The binder covers a stretch of β-sheet on an acylphosphatase from Actinomycetes. Tryptophan, isoleucine and threonine side chains lie exposed on this surface, one strand offers its backbone for hydrogen bonding, and several arginines stand around the border.

Target sequence: MKPVPGAPEVPDYGRHMQGHDSHRSVRATIWVRGRVQQVGFRWWTRARALEIGLTGYTSNLGDGRVQVVAEGSRADCERLLAALRGPGTPGQVSGVTEIWTAVGDGYEGFAIR

Starting design, a 63-residue minibinder: QRLIDVSKLSPEERRLFDELLDGPGSVELNPAVRAEVVTEEGRIDAAAMMRYIRRELAERRAR

The predicted pose of the binder on its target:
């Protein structure tokens, strides 16, 4: 469904329209250090991302970190980042590094990889 | 905040960008690079990252 140009539209309480028109999506790539593998961290992260309305993925890295890639509005990505730094995570986060880039071809949903 | 548009990077820039984000020479595992390009809050500064990449490539080409 596409919003009709020039006409008022009913607010869409779905989080995202497919990258069309009004606001530029961004990508946050995030690395999380700590006791974050084998504690349900990736599933927790996916749940938060879906609640916010982000697409992307999260993955365990071979060195013990978790990578999180999220696409959506800057504000929504910042909300996820705040959640990752906040007190509610499984395990124990000891540090977070992130970089902000322009989006690429996009993601469907939010996957655990 | 400035974004890095990876679609605008040359192939050599993109390879170094990717190396800096993951692996043994990454920002996370190299304290000197981390001190140069990552803020105290843990954000990679886009301008600092691009300055580092351009300098490193210039040095590699001169070798």
């Amino acid at each position: 469904m596409k919003p009709v140009p020039g006409a008022p539209e009913v607010p869409d309480y779905g989080r995202h329209m497919q990258g069309h028109d009004s606001h530029r999506s961004v990508r946050a790539t995030i690395w999380v250090r700590g006791r974050v593998q084998q504690v349900g961290f990736r599933w927790w992260t996916r749940a938060r991302a879906l609640e916010i309305g982000l697409t992307g993925y999260t993955s365990n890295l071979g060195d013990g970190r978790v990578q999180v890639v999220a696409e959506g509005s800057r504000a929504d990505c910042e909300r996820l980042l705040a959640a990752l730094r906040g007190p509610g995570t499984p395990g124990q986060v000891s540090g977070v590094t992130e970089i902000w880039t322009a989006v690429g071809d996009g993601y469907e949903g939010f996957a655990i990889r | 905040q400035r974004l890095i548009d990876v679609s605008k990077l040359s192939p050599e820039e993109r390879r170094l960008f990717d190396e800096l984000l993951d692996g043994p020479g990454s920002v996370e595992l190299n304290p000197a690079v981390r001190a140069e390009v990552v803020t105290e809050e843990g954000r990679i500064d886009a301008a600092a990252m691009m300055r580092y990449i351009r300098r490193e490539l210039a040095e590699r080409r001169a070798r």

All structures and binding outcomes here come from computation, and none has been measured. Every change is to the binder, and each candidate is built on and compared with the current lead, the best design so far.

## Glu41 to Asp

Is binding up, down or flat after Glu41 to Asp?

Prediction: Down. In a binder loop, Glu41 makes a hydrogen bond involving backbone with target Arg85. Aspartate keeps the charge but holds it closer to the main chain, which may disturb the loop. The candidate has no reliable placement on the target.

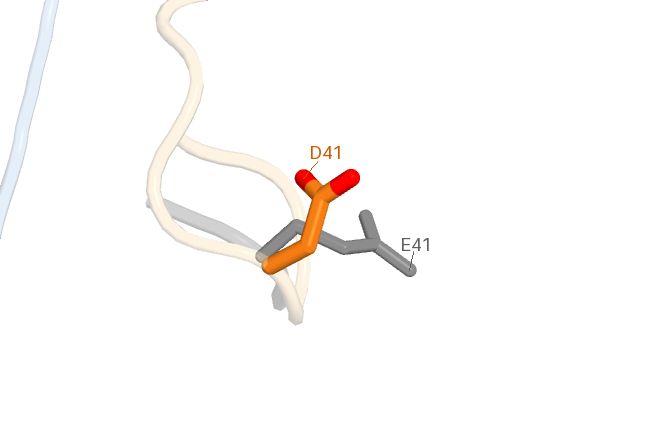
Glu41 to Asp, with the old side chain gray and the new one orange; target residues, blue in other close-ups, are too distant to appear. Throughout, dashed lines are the polar contacts of just the one model drawn; the description keeps to bonds found in a majority of the models.

## Leu3 to Phe

Does Leu3 to Phe leave binding increased, decreased or unchanged?

Prediction: Decreased. Leu3, in the binder's opening loop, rests against target Val26, Trp100 and Thr101. Phenylalanine is also hydrophobic, though larger and flatter, and the modelled complex is too uncertain to show why it does worse.

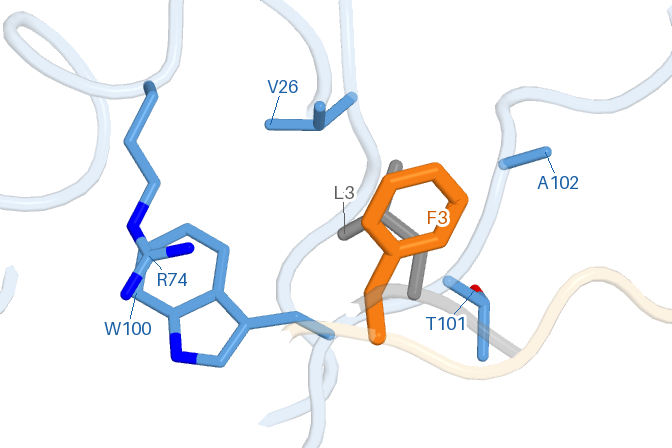
Leu3 to Phe, near target Val26, Trp100 and Thr101.

## Ile44 to Lys

Does the Ile44 to Lys candidate lose affinity?

Prediction: Yes, a great deal. Binder loop residue Ile44 covers target Thr97 and Ile99 while its backbone pairs with that of target Glu98. Lysine probably forces a charge into this hydrophobic contact, and no dependable binding arrangement emerges.

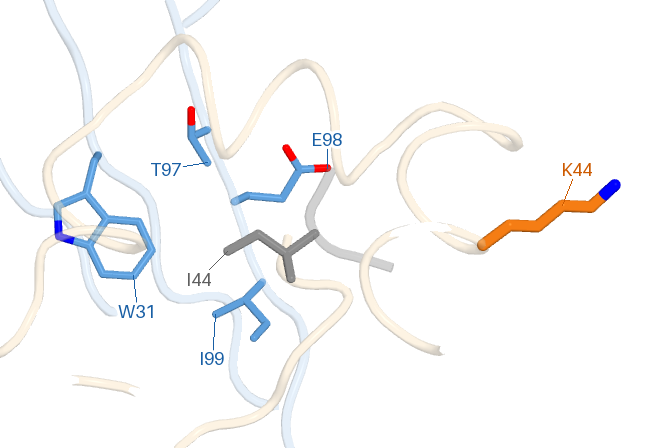
Ile44 to Lys, overlaid on the earlier pose beside target Thr97, Glu98 and Ile99.

## Val6 to Pro

What is the call on Val6 to Pro: keep, cut or indifferent?

Prediction: Keep; binding improves greatly. Val6 only grazes target Thr101, whereas proline settles against it. Proline's ring also restricts the backbone, which may hold the opening loop in a shape suited to the target strand. This candidate becomes the current lead.

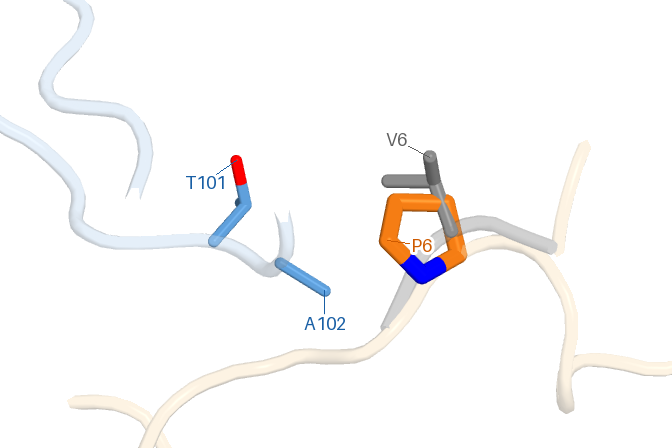
Val6 to Pro, beside target Thr101 and Ala102.

## Phe17 to Tyr

Which binds more tightly, the Phe17 to Tyr candidate or the current lead?

Prediction: The current lead, by far. Phe17 reaches from the binder's first helix to target Ile99. Tyrosine adds a hydroxyl that may lack a partner in this nonpolar spot, and the binder's position becomes uncertain.

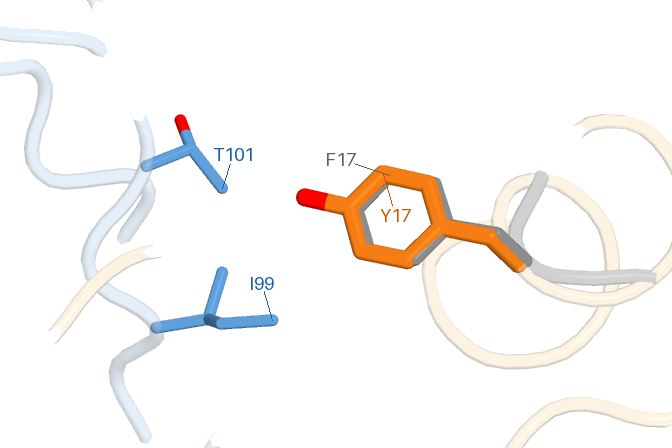
Phe17 to Tyr, overlaid on the earlier pose with target Ile99 and Thr101.

## Gln1 to Gly

If built, would the Gln1 to Gly candidate bind better than the current lead?

Prediction: Probably not; it would fall short. Gln1, at the binder's tip, leans on target Arg74. Glycine has no side chain and keeps no consistent contact, so lost packing or added flexibility could be responsible.

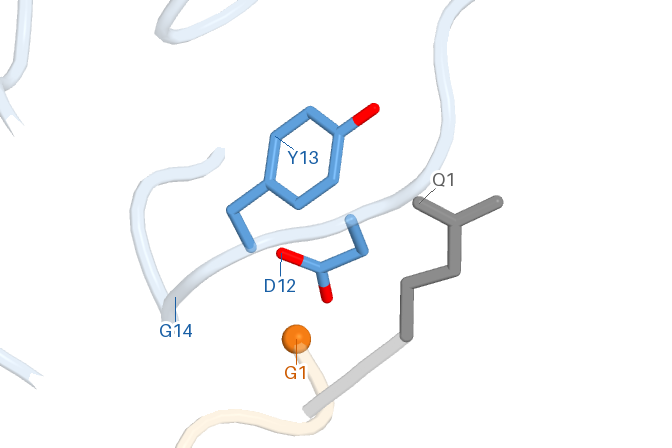
Gln1 to Gly, with the old binder overlaid on the new pose near target Asp12, Tyr13 and Gly14.

## Glu28 to Tyr

Up, down or flat: where does binding go after Glu28 to Tyr?

Prediction: Far down. From a binder loop, Glu28 forms salt bridges with target Arg33 and Arg65 and a hydrogen bond with target Thr97. A bulky neutral ring presumably suits this positive patch poorly, and the candidate finds no convincing fit.

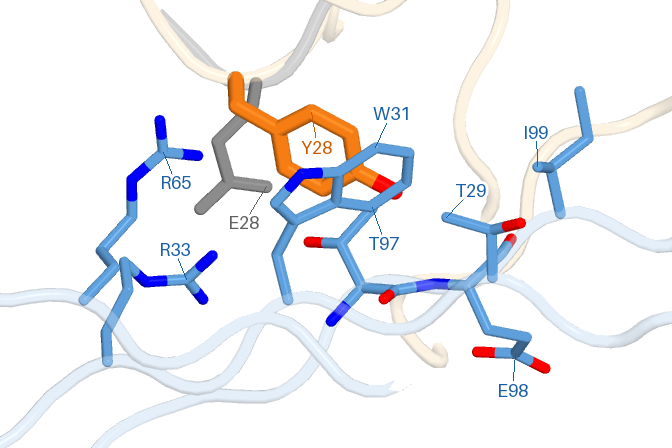
Glu28 to Tyr, overlaid on the earlier pose among target Trp31, Arg33, Arg65 and Thr97.

## Asp5 to Ser

Is binding increased, decreased or unchanged by Asp5 to Ser?

Prediction: Sharply decreased. Asp5, in the opening loop, lies against target Ala102. With the smaller, neutral serine, the binder cannot be placed reliably. That modest contact does not explain so large a loss.

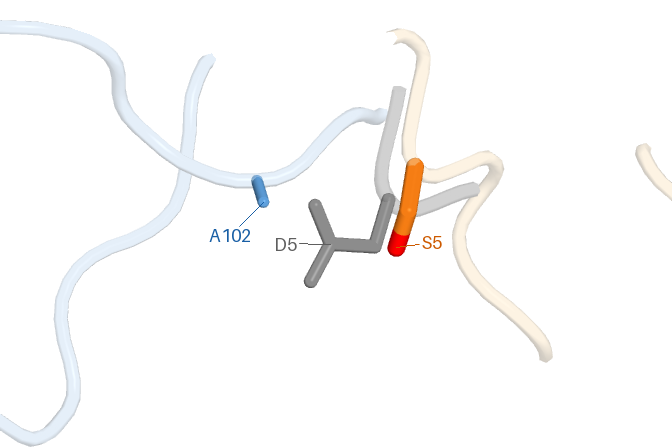
Asp5 to Ser, next to target Ala102.

## Arg34 to Asp

Does Arg34 to Asp cost the binder affinity?

Prediction: Yes, heavily. Arg34, on the binder's second helix, hydrogen-bonds to target Thr97 despite sitting near the positive target Arg33. Aspartate removes that repulsion but may be too short to keep the bond, and the complex becomes poorly defined.

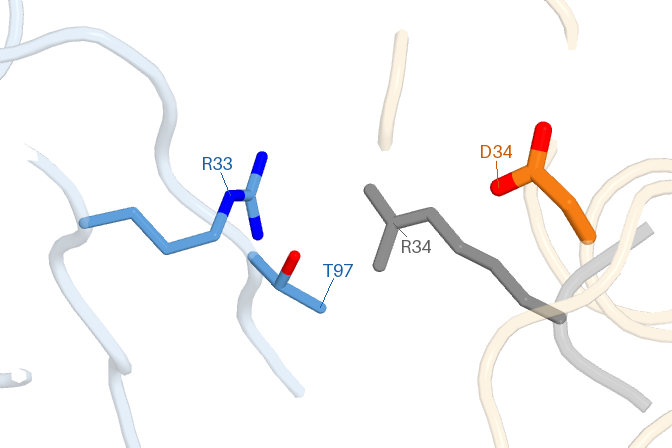
Arg34 to Asp, overlaid on the earlier pose by target Arg33 and Thr97.

## Changes at 3, 41 and 43

Keep, cut or indifferent: Leu3 to Glu, Glu41 to Asp and Arg43 to Glu together?

Prediction: Cut; binding worsens greatly. A charge replaces Leu3's hydrophobic contact with target Val26 and Trp100, and the side chain shortens at the link to target Arg85. Binder loop residue Arg43, which pairs with target Glu78 and Glu98, becomes an acid that could repel them. No trustworthy complex results, and the blame cannot be divided.

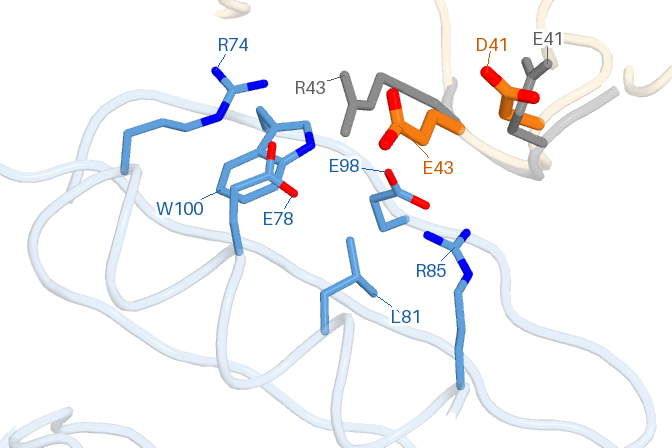
Arg43 to Glu and Glu41 to Asp, overlaid on the earlier pose near target Glu78, Arg85 and Glu98.

## Leu3 to Tyr

Between the Leu3 to Tyr candidate and the current lead, which binds more tightly?

Prediction: The candidate. Tyrosine keeps leucine's contacts with target Trp100 and Thr101 and trades target Val26 for Ala102. Since phenylalanine did worse, the hydroxyl may help at a partly exposed site, though that candidate also lacked Pro6. Tyr3 joins Pro6 in the current lead.

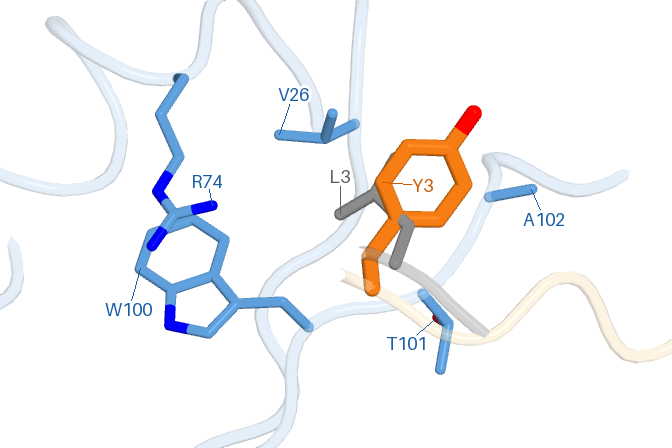
Leu3 to Tyr, with target Val26, Trp100, Thr101 and Ala102.

## Ile4 to Met

Would the Ile4 to Met candidate, once made, beat the current lead at binding?

Prediction: Probably not; it would fall far short. Either residue pairs its backbone with target Trp100 and Ala102, so the contacts leave the loss unexplained. Isoleucine's branching may favor the extended shape this part of the loop needs.

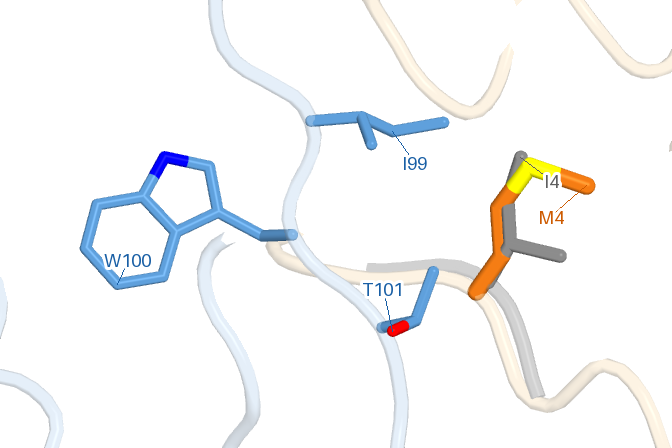
Ile4 to Met, alongside target Ile99, Trp100 and Thr101.

## Changes at 3, 6 and 29

Is binding up, down or flat after Tyr3 to Ile, Pro6 to Thr and Leu29 to Gly?

Prediction: Steeply down. The binder loses the rings lying against target Thr101, while glycine may loosen the loop where Leu29 brushes target Asp63 and Arg65. The bound arrangement is unresolved, and no change can be singled out.

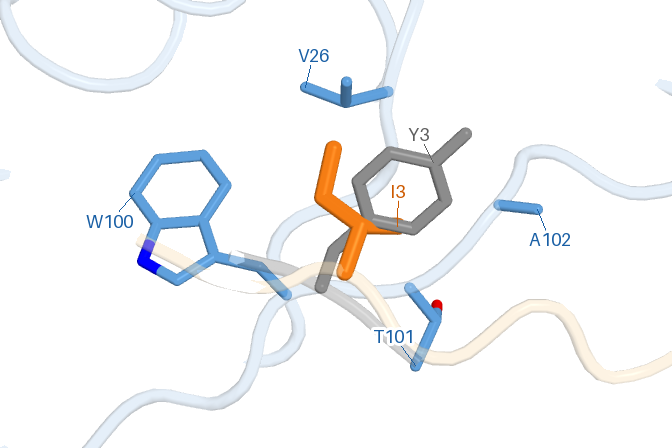
Tyr3 to Ile, near target Val26, Trp100, Thr101 and Ala102.

## Pro6 to Arg

How should binding after Pro6 to Arg be classed: increased, decreased or unchanged?

Prediction: Greatly decreased. Proline's contact with target Thr101 disappears, and the long, flexible arginine finds no lasting partner. Like the comparison with valine, this suggests that a compact, rigid residue suits this loop position.

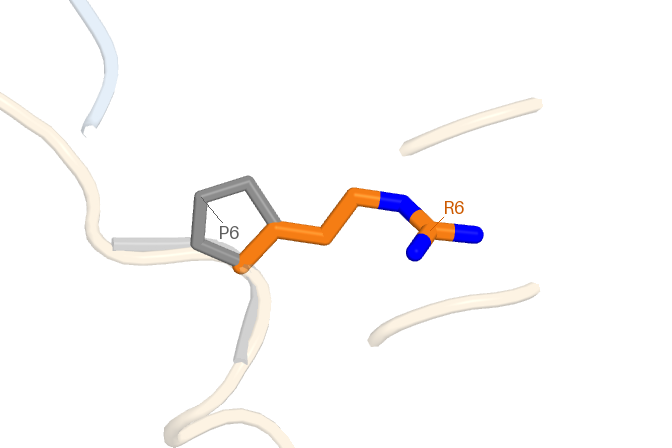
Pro6 to Arg, with the old binder overlaid on the new pose and no target residue near enough to draw.

## Arg43 to Glu

Is affinity lost with Arg43 to Glu alone?

Prediction: Yes, by a wide margin. Arg43 lies on target Trp100 and forms salt bridges with target Glu78 and Glu98. Glutamate could attract the nearby target Arg74, but repulsion from those acids probably dominates. The candidate has no clear docking position.

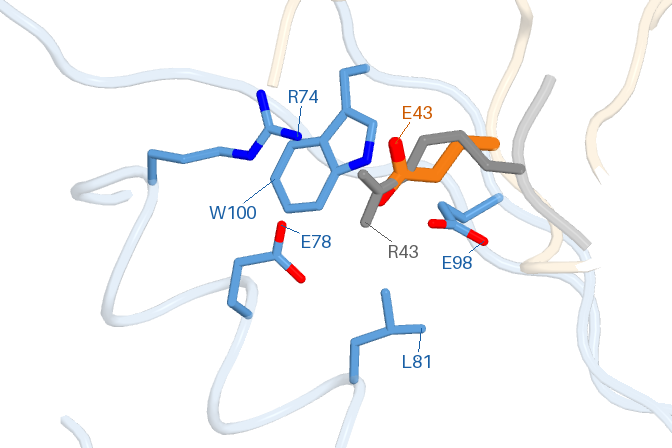
Arg43 to Glu, overlaid on the earlier pose among target Arg74, Glu78, Glu98 and Trp100.

## Changes at 1, 2 and 43

What is the call on Gln1 to Gly, Arg2 to Val and Arg43 to Lys: keep, cut or indifferent?

Prediction: Cut; binding is much worse. Gln1 has no stable contact in the current lead, and Gly1 only skims target Arg74. Arg2 brushes target Arg74 and Trp100, Val2 just the latter. Lys43 still touches target Glu98 but loses arginine's salt bridges and its contact with Trp100. The binder also shifts, obscuring each change's share.

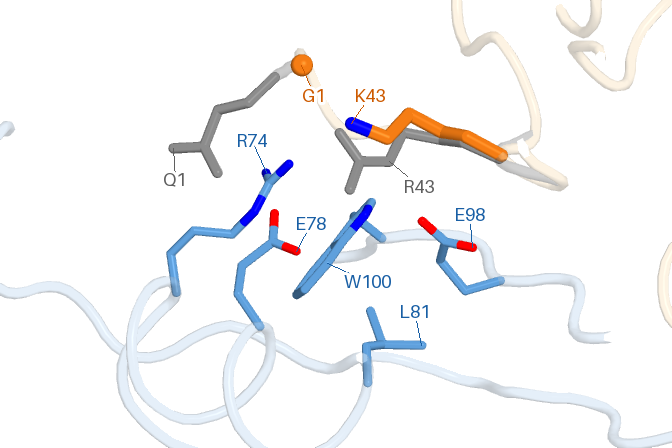
Arg43 to Lys and Gln1 to Gly, with target Arg74, Glu78, Glu98 and Trp100.

## Changes at 28, 41 and 43

Which binds more tightly, the current lead or a candidate with Glu28 to Asp, Glu41 to Gln and Arg43 to Lys?

Prediction: The candidate. Asp28 retains contacts with target Trp31, Arg33 and Thr97 and makes a salt bridge to target Arg65 that Glu28 lacks in the current lead. Binder Leu29 now rests on Arg65 too. Gln41 preserves the backbone hydrogen bond with target Arg85, and Lys43 stays against target Glu98 and Trp100 without arginine's salt bridges.

A closer fit around Arg65 may outweigh that loss, though no candidate isolates it. All three changes enter the current lead.

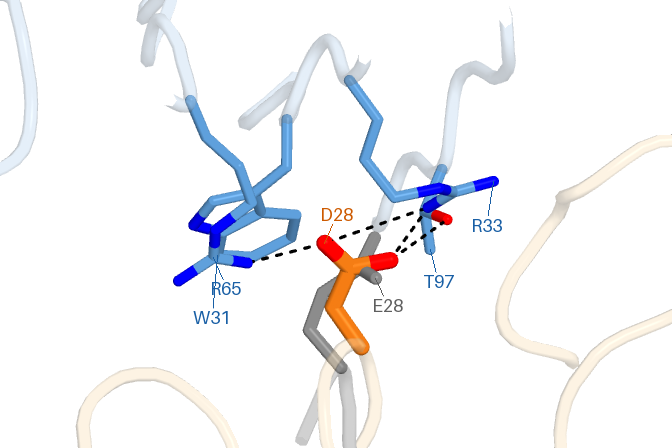
Glu28 to Asp, among target Trp31, Arg33, Arg65 and Thr97.

## Phe17 to Val

If built, would the Phe17 to Val candidate outdo the current lead at binding?

Prediction: Probably not; it would trail badly. Valine is nonpolar but likely too short to reach target Ile99 as Phe17 does, and no secure fit appears. Taken with tyrosine, this suggests that both size and nonpolar character matter.

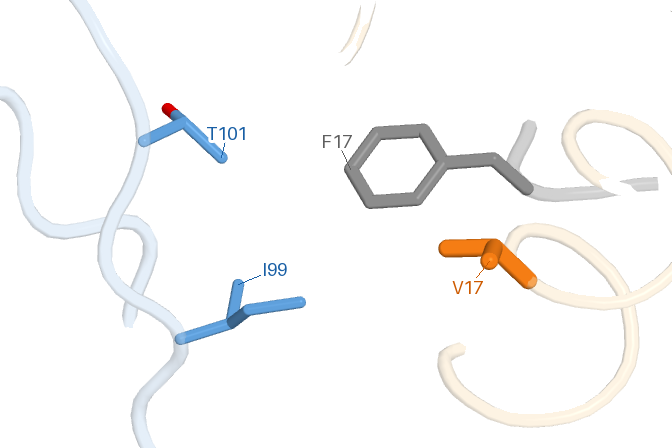
Phe17 to Val, near target Ile99 and Thr101.

## Arg2 to Glu

Does Arg2 to Glu send binding up, send it down or leave it flat?

Prediction: Far down. Arg2, in the opening loop, sits near the like-charged target Arg74, and glutamate turns that repulsion into a salt bridge. The apparently better contact does not account for the outcome.

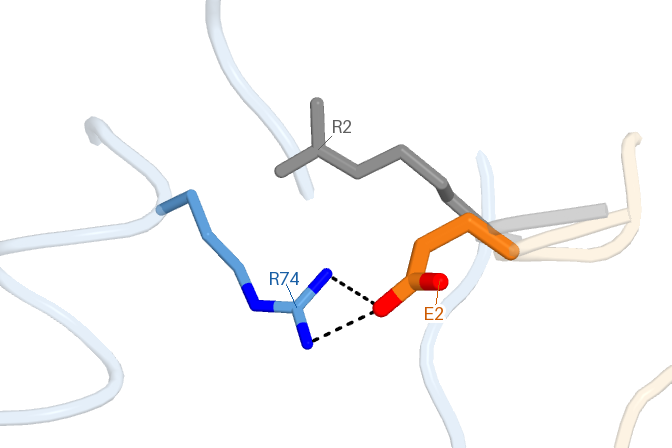
Arg2 to Glu, beside target Arg74.

## The resulting design

The best design overall carries Leu3 to Tyr, Val6 to Pro, Glu28 to Asp, Glu41 to Gln and Arg43 to Lys. It is predicted to bind far better than the starting design, with a confidently modelled interface.

Final sequence: QRYIDPSKLSPEERRLFDELLDGPGSVDLNPAVRAEVVTEQGKIDAAAMMRYIRRELAERRAR

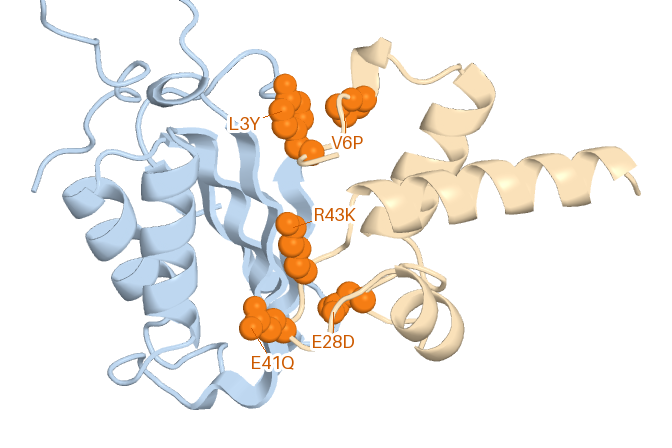
The whole final complex, with the target pale blue, the binder pale orange and the side chains that differ from the start as orange spheres.

## What does this target want from a binder?

The predictions favor backbone pairing with the target's exposed strand: binder Ile4 with target Trp100 and Ala102, and binder Gly42 and Ile44 with target Glu98. In the binder's opening loop, they prefer Tyr3, branched Ile4, Asp5 and rigid Pro6. Nonpolar binder residues Phe17, Leu21 and Ile44 cover target Ile99.

Around this center, they favor an acid at binder position 28 facing target Arg33 and Arg65, arginine at 34 reaching target Thr97, and a positive side chain at 43 beside target Glu98. Glutamate or glutamine fits at binder position 41.

They disfavor a hydroxyl or a small side chain at binder position 17, lysine at 44, glycine at 1, aspartate at 41, and acids at 2, 34 or 43. A nearby target arginine is not enough reason to add a negative charge: at each of those last three positions, doing so sharply weakens predicted binding.